User: Which surface of the target does this minibinder cover? The target is a class II aldolase/adducin N-terminal domain-containing protein from Pseudomonadota.

Target: MTQTSRPLDSAILDQVEQARRDFAKAFRVLKETRTITATNTLQAYLRVPASDLVIALRAPSPWADDQGIRAAVVSHDGTVHLDETLAPGASLDTSKEAGSGKRYALVFQERPEVNLVVHVHTPYLGGWAGAHRVLPLRYAASQRVTLARELPIYIDRRQSEPSFIVEAIKANPHTPGLLEANGGATFWGEGILPVARLILLVEEGAYFQALAENLGGSQEFGPGVLEQQWKMTGLWDEGRKLLEAVA

Starting binder: GSEDVEELIYLAQELRYAEIYAKMEYDRPFVRQRMRTLLRRLRRAARNYKSPRLRRIARRLARRLRRLMRRYR

Computed backbone of the complex, before any changes:
């Protein structure tokens, strides 16, 4: 049975408004810092709590006449419930967002702690993805915020990206994203602004590491760096607990 | 002290990534080489870390990696 669109209550509409504002800020910052590429590929899928609904937000095409940030609300079955790009009175049947709620539905269903999935194109993460290389985290500012050692790379398209994401999180719950071979990157987390900040840091690290490859190769952190960085964020104690769990 | 803890946290996380890559259609020689490098580091930790407790943890991680490597072929 095809689900029909449903009315959205004021709490959901308030969340849409806040998400649009956060996304607009994230897009402006990432664009102005040249963190995202010329195609403006920045796509966010934000969980509506206690529901099968997702707020979908996209940076506008650089070719679009309308450069405003527009949101949609979609459900995991692909039904569209709101699309701000449509003209007043237009049927939701005409929405380009039809089916988009399926894209990361598996991630939201399998990982209740994931509130947001973001797909993004950035120059240096794109370079690592095109090289089919994992990205080790060797930049202090990005390593500071995660116990993850690297971004894995999704290469084999016979497995779906969402299923690869679920497996990566199961194997290492600290992993905040991945590279998509010959494409960009996908990140996940709690909310739009924290994930956007992480994208910026990880892209800057990818840039420095790409330069280092021409200067003799990027290096692991020297002694004491991880302890220093992880103490700044409280992750040192979490990492020690990880070792106690192995004991 | 704390430098052994720092490295062992890193190596424990490295094992989790080896588990990801073993399940995926990754370049098998590349994955095998990373597993061998990790095993060498864990065995060195198991011999050389100052703390007997940390040496024991390193041995357990090494055994887990060896089981993974046998399954991976």
């Amino acid at each position: 049975m095809t689900q029909t669109s449903r009315p959205l209550d004021s709490a959901i509409l308030d969340q849409v408004e806040q998400a649009r504002r956060d996304f607009a800020k994230a897009f402006r910052v990432l664009k102005e810092t040249r963190t995202i590429t010329a195609t403006n590929t920045l796509q966010a899928y934000l969980r509506v709590p206690a529901s099968d609904l997702v707020i979908a937000l996209r940076a506008p095409s650089p070719w679009a006449d309308d450069q405003g940030i527009r949101a949609a609300v979609v459900s995991h079955d692909g039904t569209v419930h709101l699309d701000e790009t449509l003209a007043p009175g237009a049927s939701l049947d005409t929405s380009k967002e039809a089916g988009s709620g399926k894209r990361y539905a598996l991630v939201f269903q399998e990982r209740p702690e994931v509130n947001l999935v973001v797909h993004v194109h950035t120059p240096y993460l794109g370079g690592w993805a095109g090289a089919h290389r994992v990205l080790p985290l060797r930049y202090a500012a990005s390593q500071r915020v995660t116990l993850a050692r690297e971004l894995p790379i999704y290469i084999d398209r016979r497995q779906s990206e969402p299923s690869f994401i679920v497996e990566a999180i199961k194997a290492n719950p600290h992993t905040p994203g991945l590279l998509e071979a010959n494409g960009g990157a996908t990140f996940w987390g709690e909310g739009i602004l924290p994930v956007a900040r992480l994208i910026l840091l990880v892209e800057e690290g990818a840039y420095f590491q790409a330069l280092a490859e021409n200067l003799g190769g990027s290096q692991e952190f020297g002694p004491g760096v991880l302890e220093q960085q992880w103490k700044m964020t409280g992750l040192w104690d979490e990492g020690r607990k990880l070792l106690e769990a192995v004991a | 002290g704390s430098e052994d803890v720092e490295e062992l946290i890193y190596l424990a996380q490295e094992l989790r990534y080896a588990e990801i890559y073993a399940k995926m259609e990754y370049d098998r020689p590349f994955v095998r080489q990373r597993m061998r490098t990790l095993l060498r580091r864990l065995r060195r930790a198991a011999r050389n870390y100052k703390s007997p407790r940390l040496r024991r943890i390193a041995r357990r991680l090494a055994r887990r990696l060896r089981r993974l490597m046998r399954r991976y072929r």

Expert: It covers target loops around Arg149, Glu150 and Ile153, a helical face from Phe164 to Ala171, and a largely hydrophobic patch including Trp236, Leu243 and Val246. The binder's first helix makes most of the contacts. Every structure here, and every gain, loss or tie, is a computational estimate rather than a measurement.

User: The first step swaps two binder residues, Q13R and R34E. Gln13 hydrogen-bonds to target Asn172 and the Leu147 backbone, while Arg34, in the second helix, forms a salt bridge with target Glu150. Would this variant bind less well than the start?

Expert: Yes, far less well, by prediction, so the start remains the incumbent, the best design so far. No reliable binding arrangement emerges. Arginine may crowd the glutamine's site and glutamate may repel target Glu150, but their effects cannot be separated.

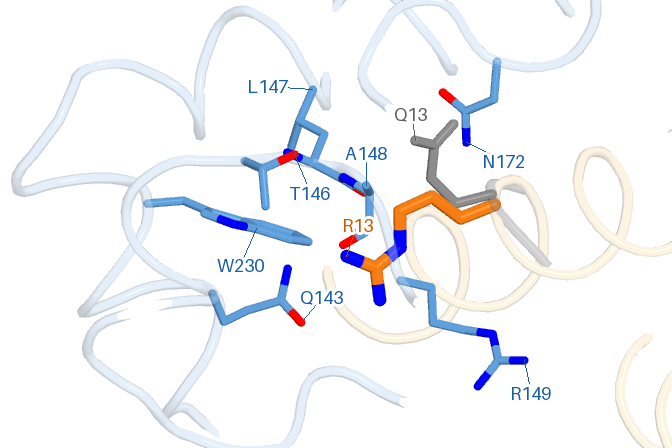
Q13R overlaid on the earlier pose near target Leu147 and Asn172, with the old side chain gray, the new one orange and target residues blue. Here and below, any dashes link polar atoms that lie close in one sampled model; the discussion ignores those that don't recur across predictions.

User: Binder Arg16 rests against target Ala171, Asn172 and Leu242. Would binding be better or worse after R16Y?

Expert: Neither, it is predicted to be similar. Tyrosine still meets target Asn172 and Leu242, suggesting that the positive charge is dispensable.

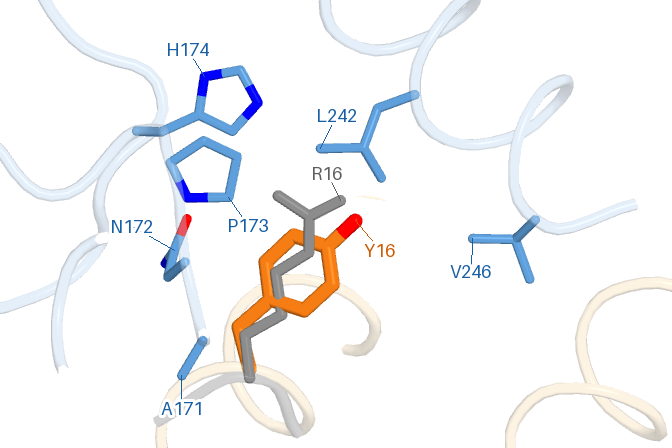
R16Y beside target Ala171, Asn172 and Leu242.

User: Binder Tyr17 lies against target Arg149 and Glu150, hydrogen-bonding to Thr175 and the Glu150 backbone. Would Y17H, with R34Q at the salt bridge, make a stronger or weaker candidate?

Expert: Weaker, the predictions suggest. Histidine bonds to target Glu150 and touches Pro152 but misses Thr175, while glutamine only grazes target Val134. Losing either the tyrosine's reach or the salt bridge could be responsible.

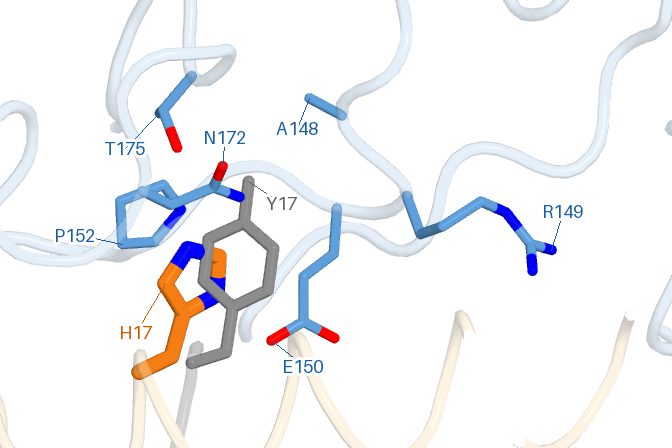
Y17H among target Arg149, Glu150, Pro152 and Thr175.

User: Judge R16F, replacing the arginine beside target Ala171, Asn172 and Leu242: does binding drop?

Expert: No, predicted binding holds steady. Phenylalanine touches the same target residues as tyrosine did, so a ring seems to offer no advantage, with or without a hydroxyl.

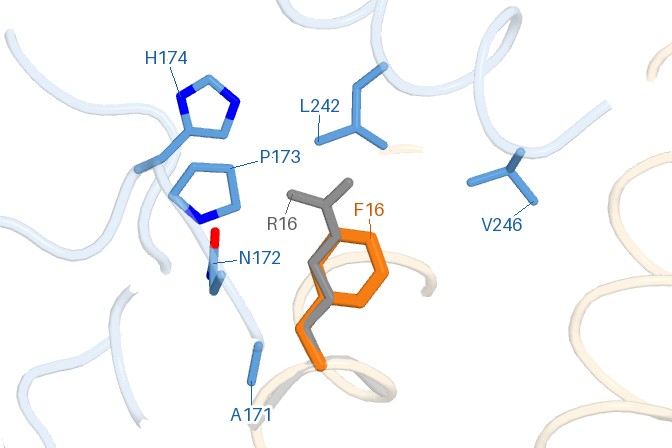
R16F beside target Ala171, Asn172 and Leu242.

User: Is it true that R16G, removing that same side chain entirely, would leave binding unaffected?

Expert: No, binding is expected to rise, and this becomes the incumbent. Gly16 only brushes target Ala171, while binder Gln13 gains contact with target Leu242, and binder Tyr17 trades its bond to target Thr175 for one to the Arg149 backbone. Glycine usually destabilizes helices, but shedding bulk here may let neighboring residues settle better.

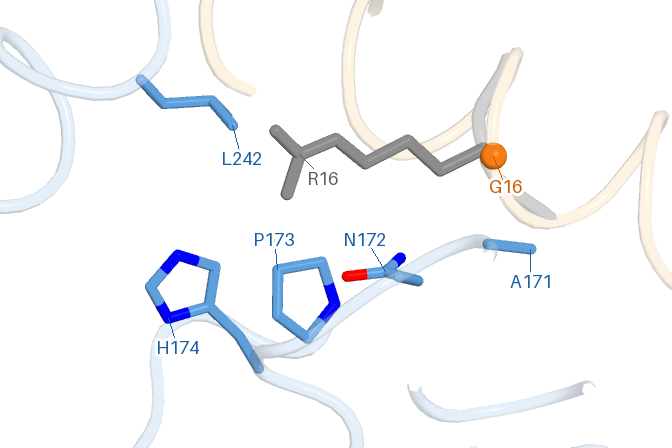
R16G beside target Ala171, Asn172 and Leu242.

User: Binder Glu6 hydrogen-bonds to the target backbone from Gly224 to Glu227. Tyr26, in a binder loop, touches target Val134 and bonds to the Ile153 backbone. Where does E6K with Y26R land relative to the incumbent?

Expert: Below it, as modelled. Lysine touches target Leu226 without those backbone bonds, and arginine finds no lasting partner. A carboxylate can accept bonds from backbone amides whereas lysine cannot, though the lost tyrosine could matter too.

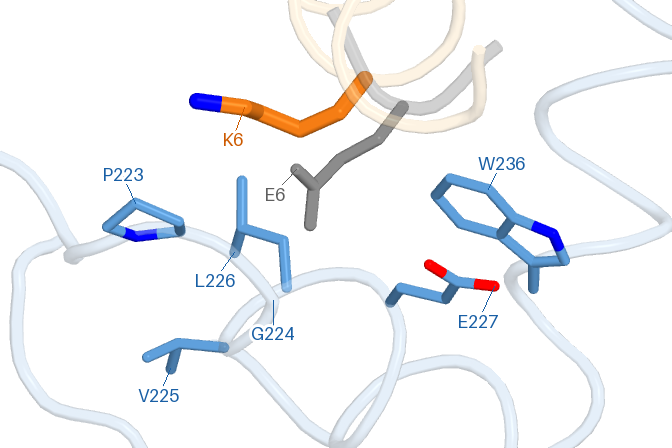
E6K near target Gly224, Leu226, Glu227 and Trp236.

User: Binder Ser2 hydrogen-bonds to target Glu227, and binder Tyr17 now bonds to the target backbone at Arg149 and Glu150. Would S2G with Y17L bind less well than the incumbent?

Expert: Yes, less well, according to the predictions. Glycine skims target Glu227 and Trp236, and leucine keeps only a contact with target Glu150. Both swaps remove a hydroxyl, so lost hydrogen bonds are a plausible cause.

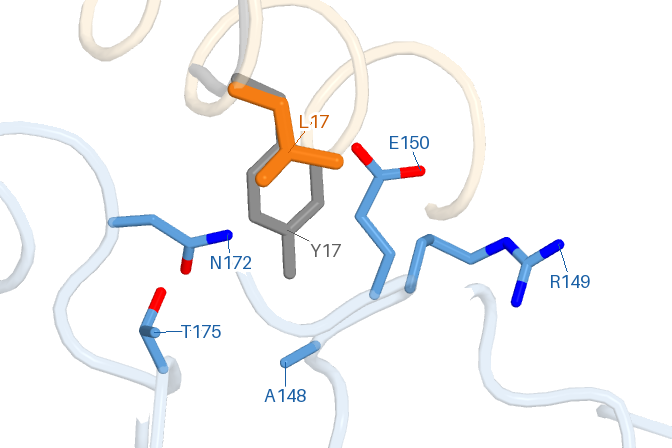
Y17L among target Arg149, Glu150, Asn172 and Thr175.

User: Binder Ile9 nestles among target Trp230, Trp236, Gly239 and Leu243, while binder Gln13 bridges target Leu147 and Asn172. Would binding be better or worse after I9S with Q13N?

Expert: Worse, going by the computed result. Asparagine still hydrogen-bonds to both partners, but serine scarcely reaches target Leu243. Emptying a hydrophobic site looks the likelier cost, although this step isolates neither swap.

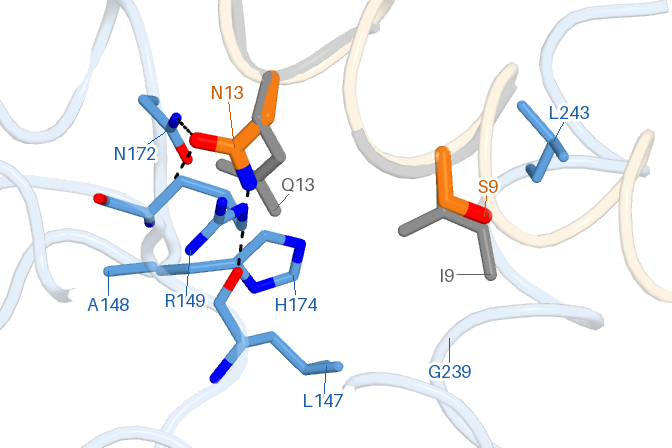
Q13N and I9S with target Leu147, Asn172, Gly239 and Leu243.

User: Would S2G alone, replacing the serine bonded to target Glu227, make a stronger or weaker candidate?

Expert: Neither; it is predicted to be equivalent. Glycine again makes only glancing contact, so the serine's bond appears optional. That points to Y17L as the likely problem in the earlier pair.

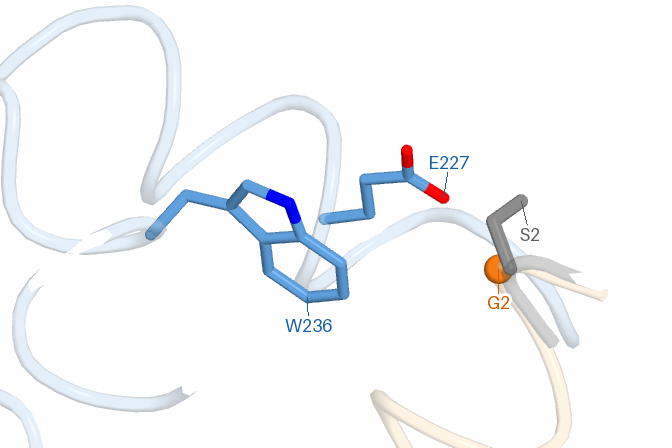
S2G near target Glu227 and Trp236.

User: Binder Ile20 sits against target Ala168 and Ala171. Judge I20M: does binding drop?

Expert: No, predicted binding climbs, and I20M joins R16G in the incumbent. Methionine keeps both alanine contacts and also reaches target Phe164 and Glu167. Its longer, flexible chain probably follows this helical face more closely.

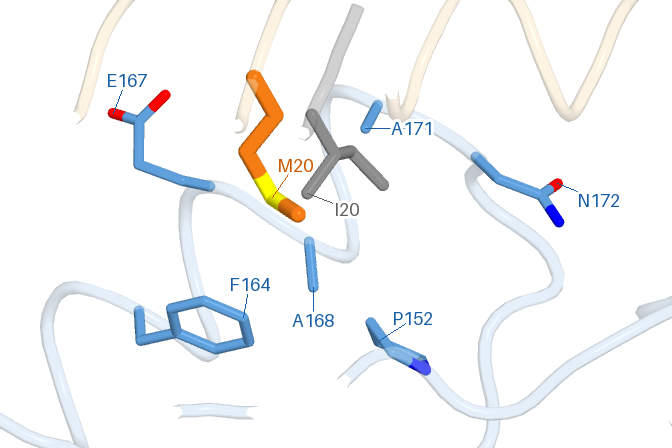
I20M against target Phe164, Glu167, Ala168 and Ala171.

User: With binder Met20 spanning that face, is it true that M20F would leave binding unaffected?

Expert: Yes, essentially unaffected in the prediction, so methionine stays. Phenylalanine covers the same residues plus target Pro152, while binder Gln13 loses its hold on target Asn172. Either side chain seems long enough to cover the patch.

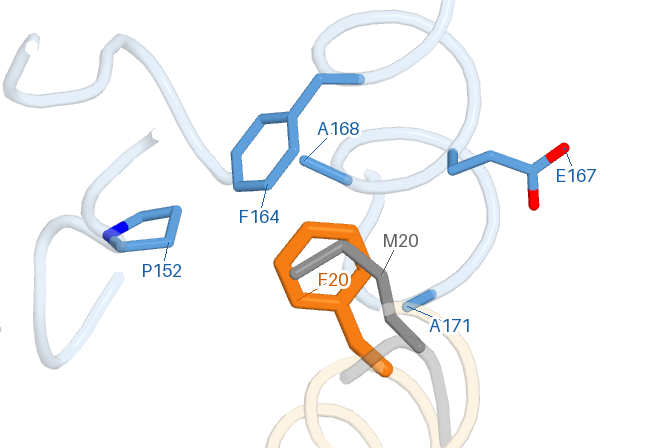
M20F against target Pro152, Phe164 and Ala168.

User: Binder Met24 touches target Gln159, Phe164 and Glu167. Binder Tyr26 now bonds to the target backbone at Ile153 and Ile155. Where does M24F with Y26G land?

Expert: Below the incumbent in predicted binding. Phenylalanine retains the methionine's partners and adds target Ser163, but glycine has no stable contact. Binder Glu25 picks up bonds to the target backbone, apparently without compensating. The missing tyrosine is a reasonable suspect, but either swap could be responsible.

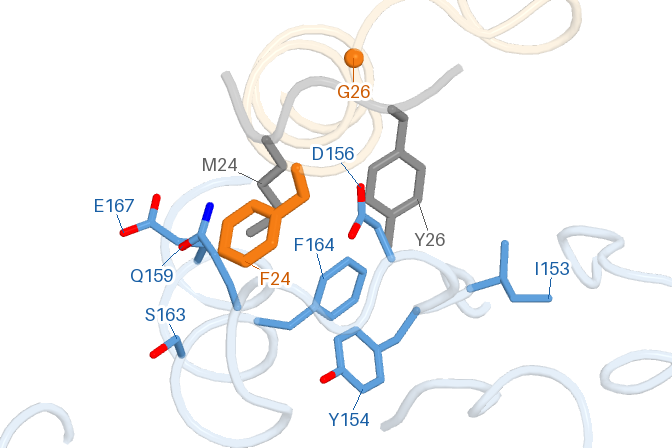
M24F and Y26G near target Ile153, Asp156, Gln159 and Phe164.

User: Binder Leu8 leans on target Leu243. Would the L8A variant bind less well?

Expert: No, it is expected to bind about as well, and the incumbent stands. Alanine still reaches target Leu243, so the rest of the leucine probably adds little.

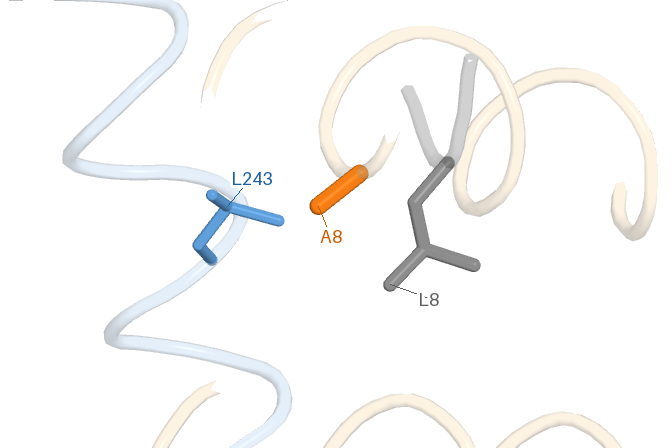
L8A beside target Leu243.

User: Ile57, in the binder's third helix, touches target Ala247. Would binding be better or worse after I57W?

Expert: Worse, as computed. Tryptophan meets target Leu243 and Glu244 as well as Ala247, so the contacts do not explain the decline. Its bulk might fit poorly between the helices.

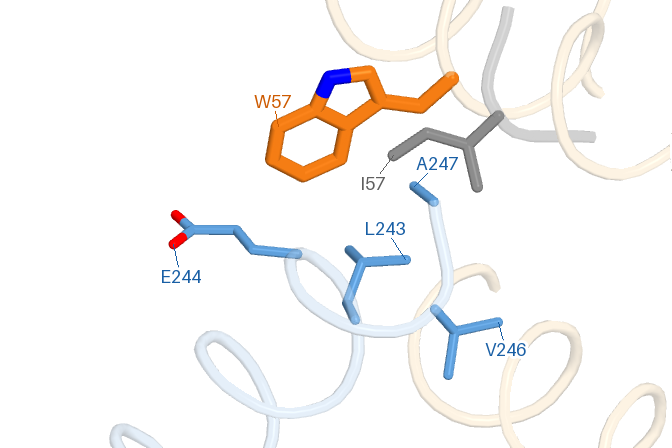
I57W near target Leu243, Glu244, Val246 and Ala247.

User: Binder Ala12 just grazes target Val246, and binder Met24 lies on target Gln159, Phe164 and Glu167. Would A12L with M24L be a stronger or weaker candidate?

Expert: Stronger, the predictions indicate, and both swaps enter the incumbent. Leu12 settles against target Leu242 and Val246, while Leu24 keeps the methionine's partners. Filling hydrophobic space at position 12 is a plausible explanation, but neither swap can be credited separately.

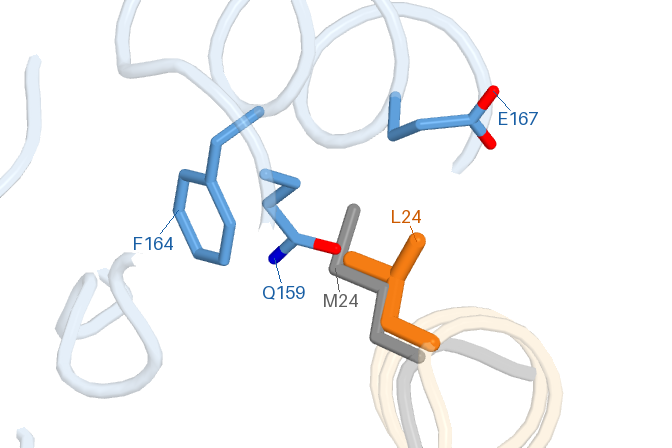
M24L against target Gln159, Phe164 and Glu167.

User: Binder Gln13 now hydrogen-bonds to target Asn172 and the backbone of Leu147 and Arg149. Is it true that Q13W would leave binding unaffected?

Expert: No, predicted binding drops sharply. Tryptophan lies against target Ala171, Asn172, Pro173 and Leu242 but makes none of those bonds, and binder Tyr17 loses its bond to target Asn172. This site seems to need a compact polar group that can pair with the loop's backbone.

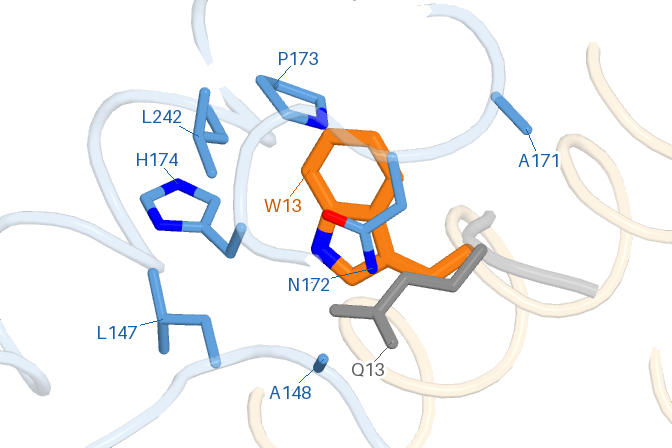
Q13W among target Leu147, Asn172, Pro173 and Leu242.

User: Binder Val5 rests on target Trp236. Where does V5I land relative to the incumbent?

Expert: On par, by prediction, so valine stays. Isoleucine keeps that contact and adds target Arg240, but the extra carbon appears to contribute little.

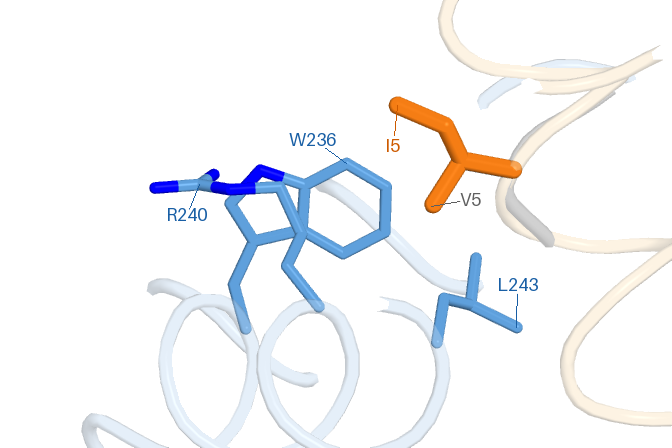
V5I near target Trp236, Arg240 and Leu243.

User: Binder Asp4 has no persistent contact with the target. Would the D4E variant bind less well?

Expert: No, about as well in the prediction, and the swap is not kept. Glutamate preserves the charge and likewise finds no partner, which probably explains the tie.

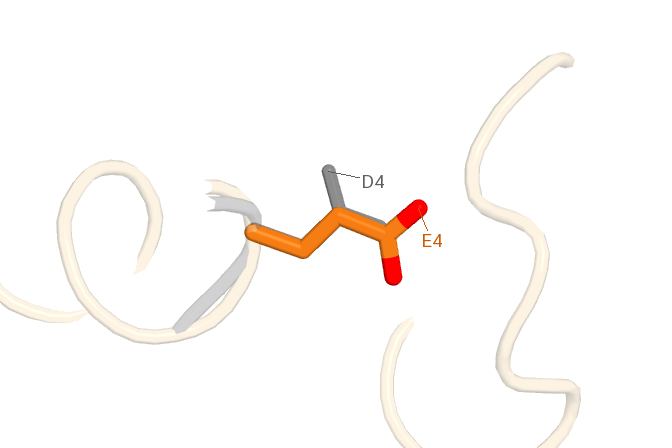
D4E on the binder, with no target residue near enough to be drawn.

User: Which design is best overall?

Expert: The incumbent carrying A12L, R16G, I20M and M24L. It is predicted to bind far better than the start, with a confidently modelled interface.

Final binder: GSEDVEELIYLLQELGYAEMYAKLEYDRPFVRQRMRTLLRRLRRAARNYKSPRLRRIARRLARRLRRLMRRYR

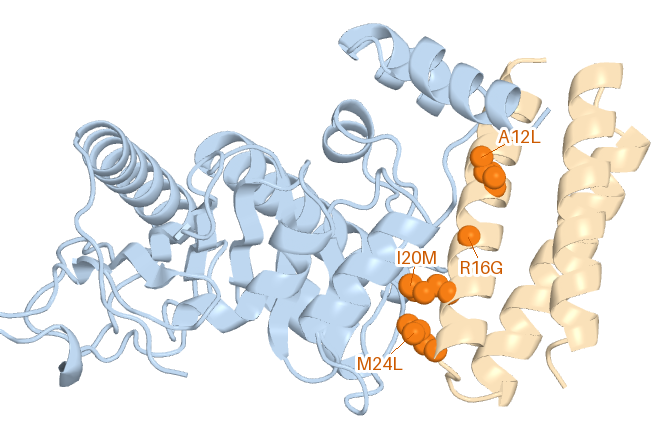
The final complex, with the target pale blue, the binder pale orange and the side chains that differ from the start as orange spheres.

User: What does this target want from a binder?

Expert: The predictions favor a helix with a polar center and hydrophobic contacts on both sides. In the center, binder Gln13 bonds to the target's loop backbone and Asn172, and binder Tyr17 reaches target Asn172 and Thr175. Between them, at position 16, glycine does better than arginine or an aromatic ring.

On one side, binder Ile9 and Leu12 supply aliphatic side chains to the patch around target Trp230, Leu242 and Leu243. On the other, methionine or phenylalanine at binder position 20 and leucine at 24 cover the face around target Phe164. Binder Glu6 and Tyr26 bond to the target backbone, and binder Arg34 pairs with target Glu150. Those three and Ile9 look worth keeping, although the evidence comes only from paired swaps.

Binder positions 2, 4, 5 and 8 tolerate the swaps tried. The predictions disfavor tryptophan at 57 and especially at 13, along with combinations that strip away backbone hydrogen bonds or hydrophobic packing. Touching more target residues does not by itself improve predicted binding.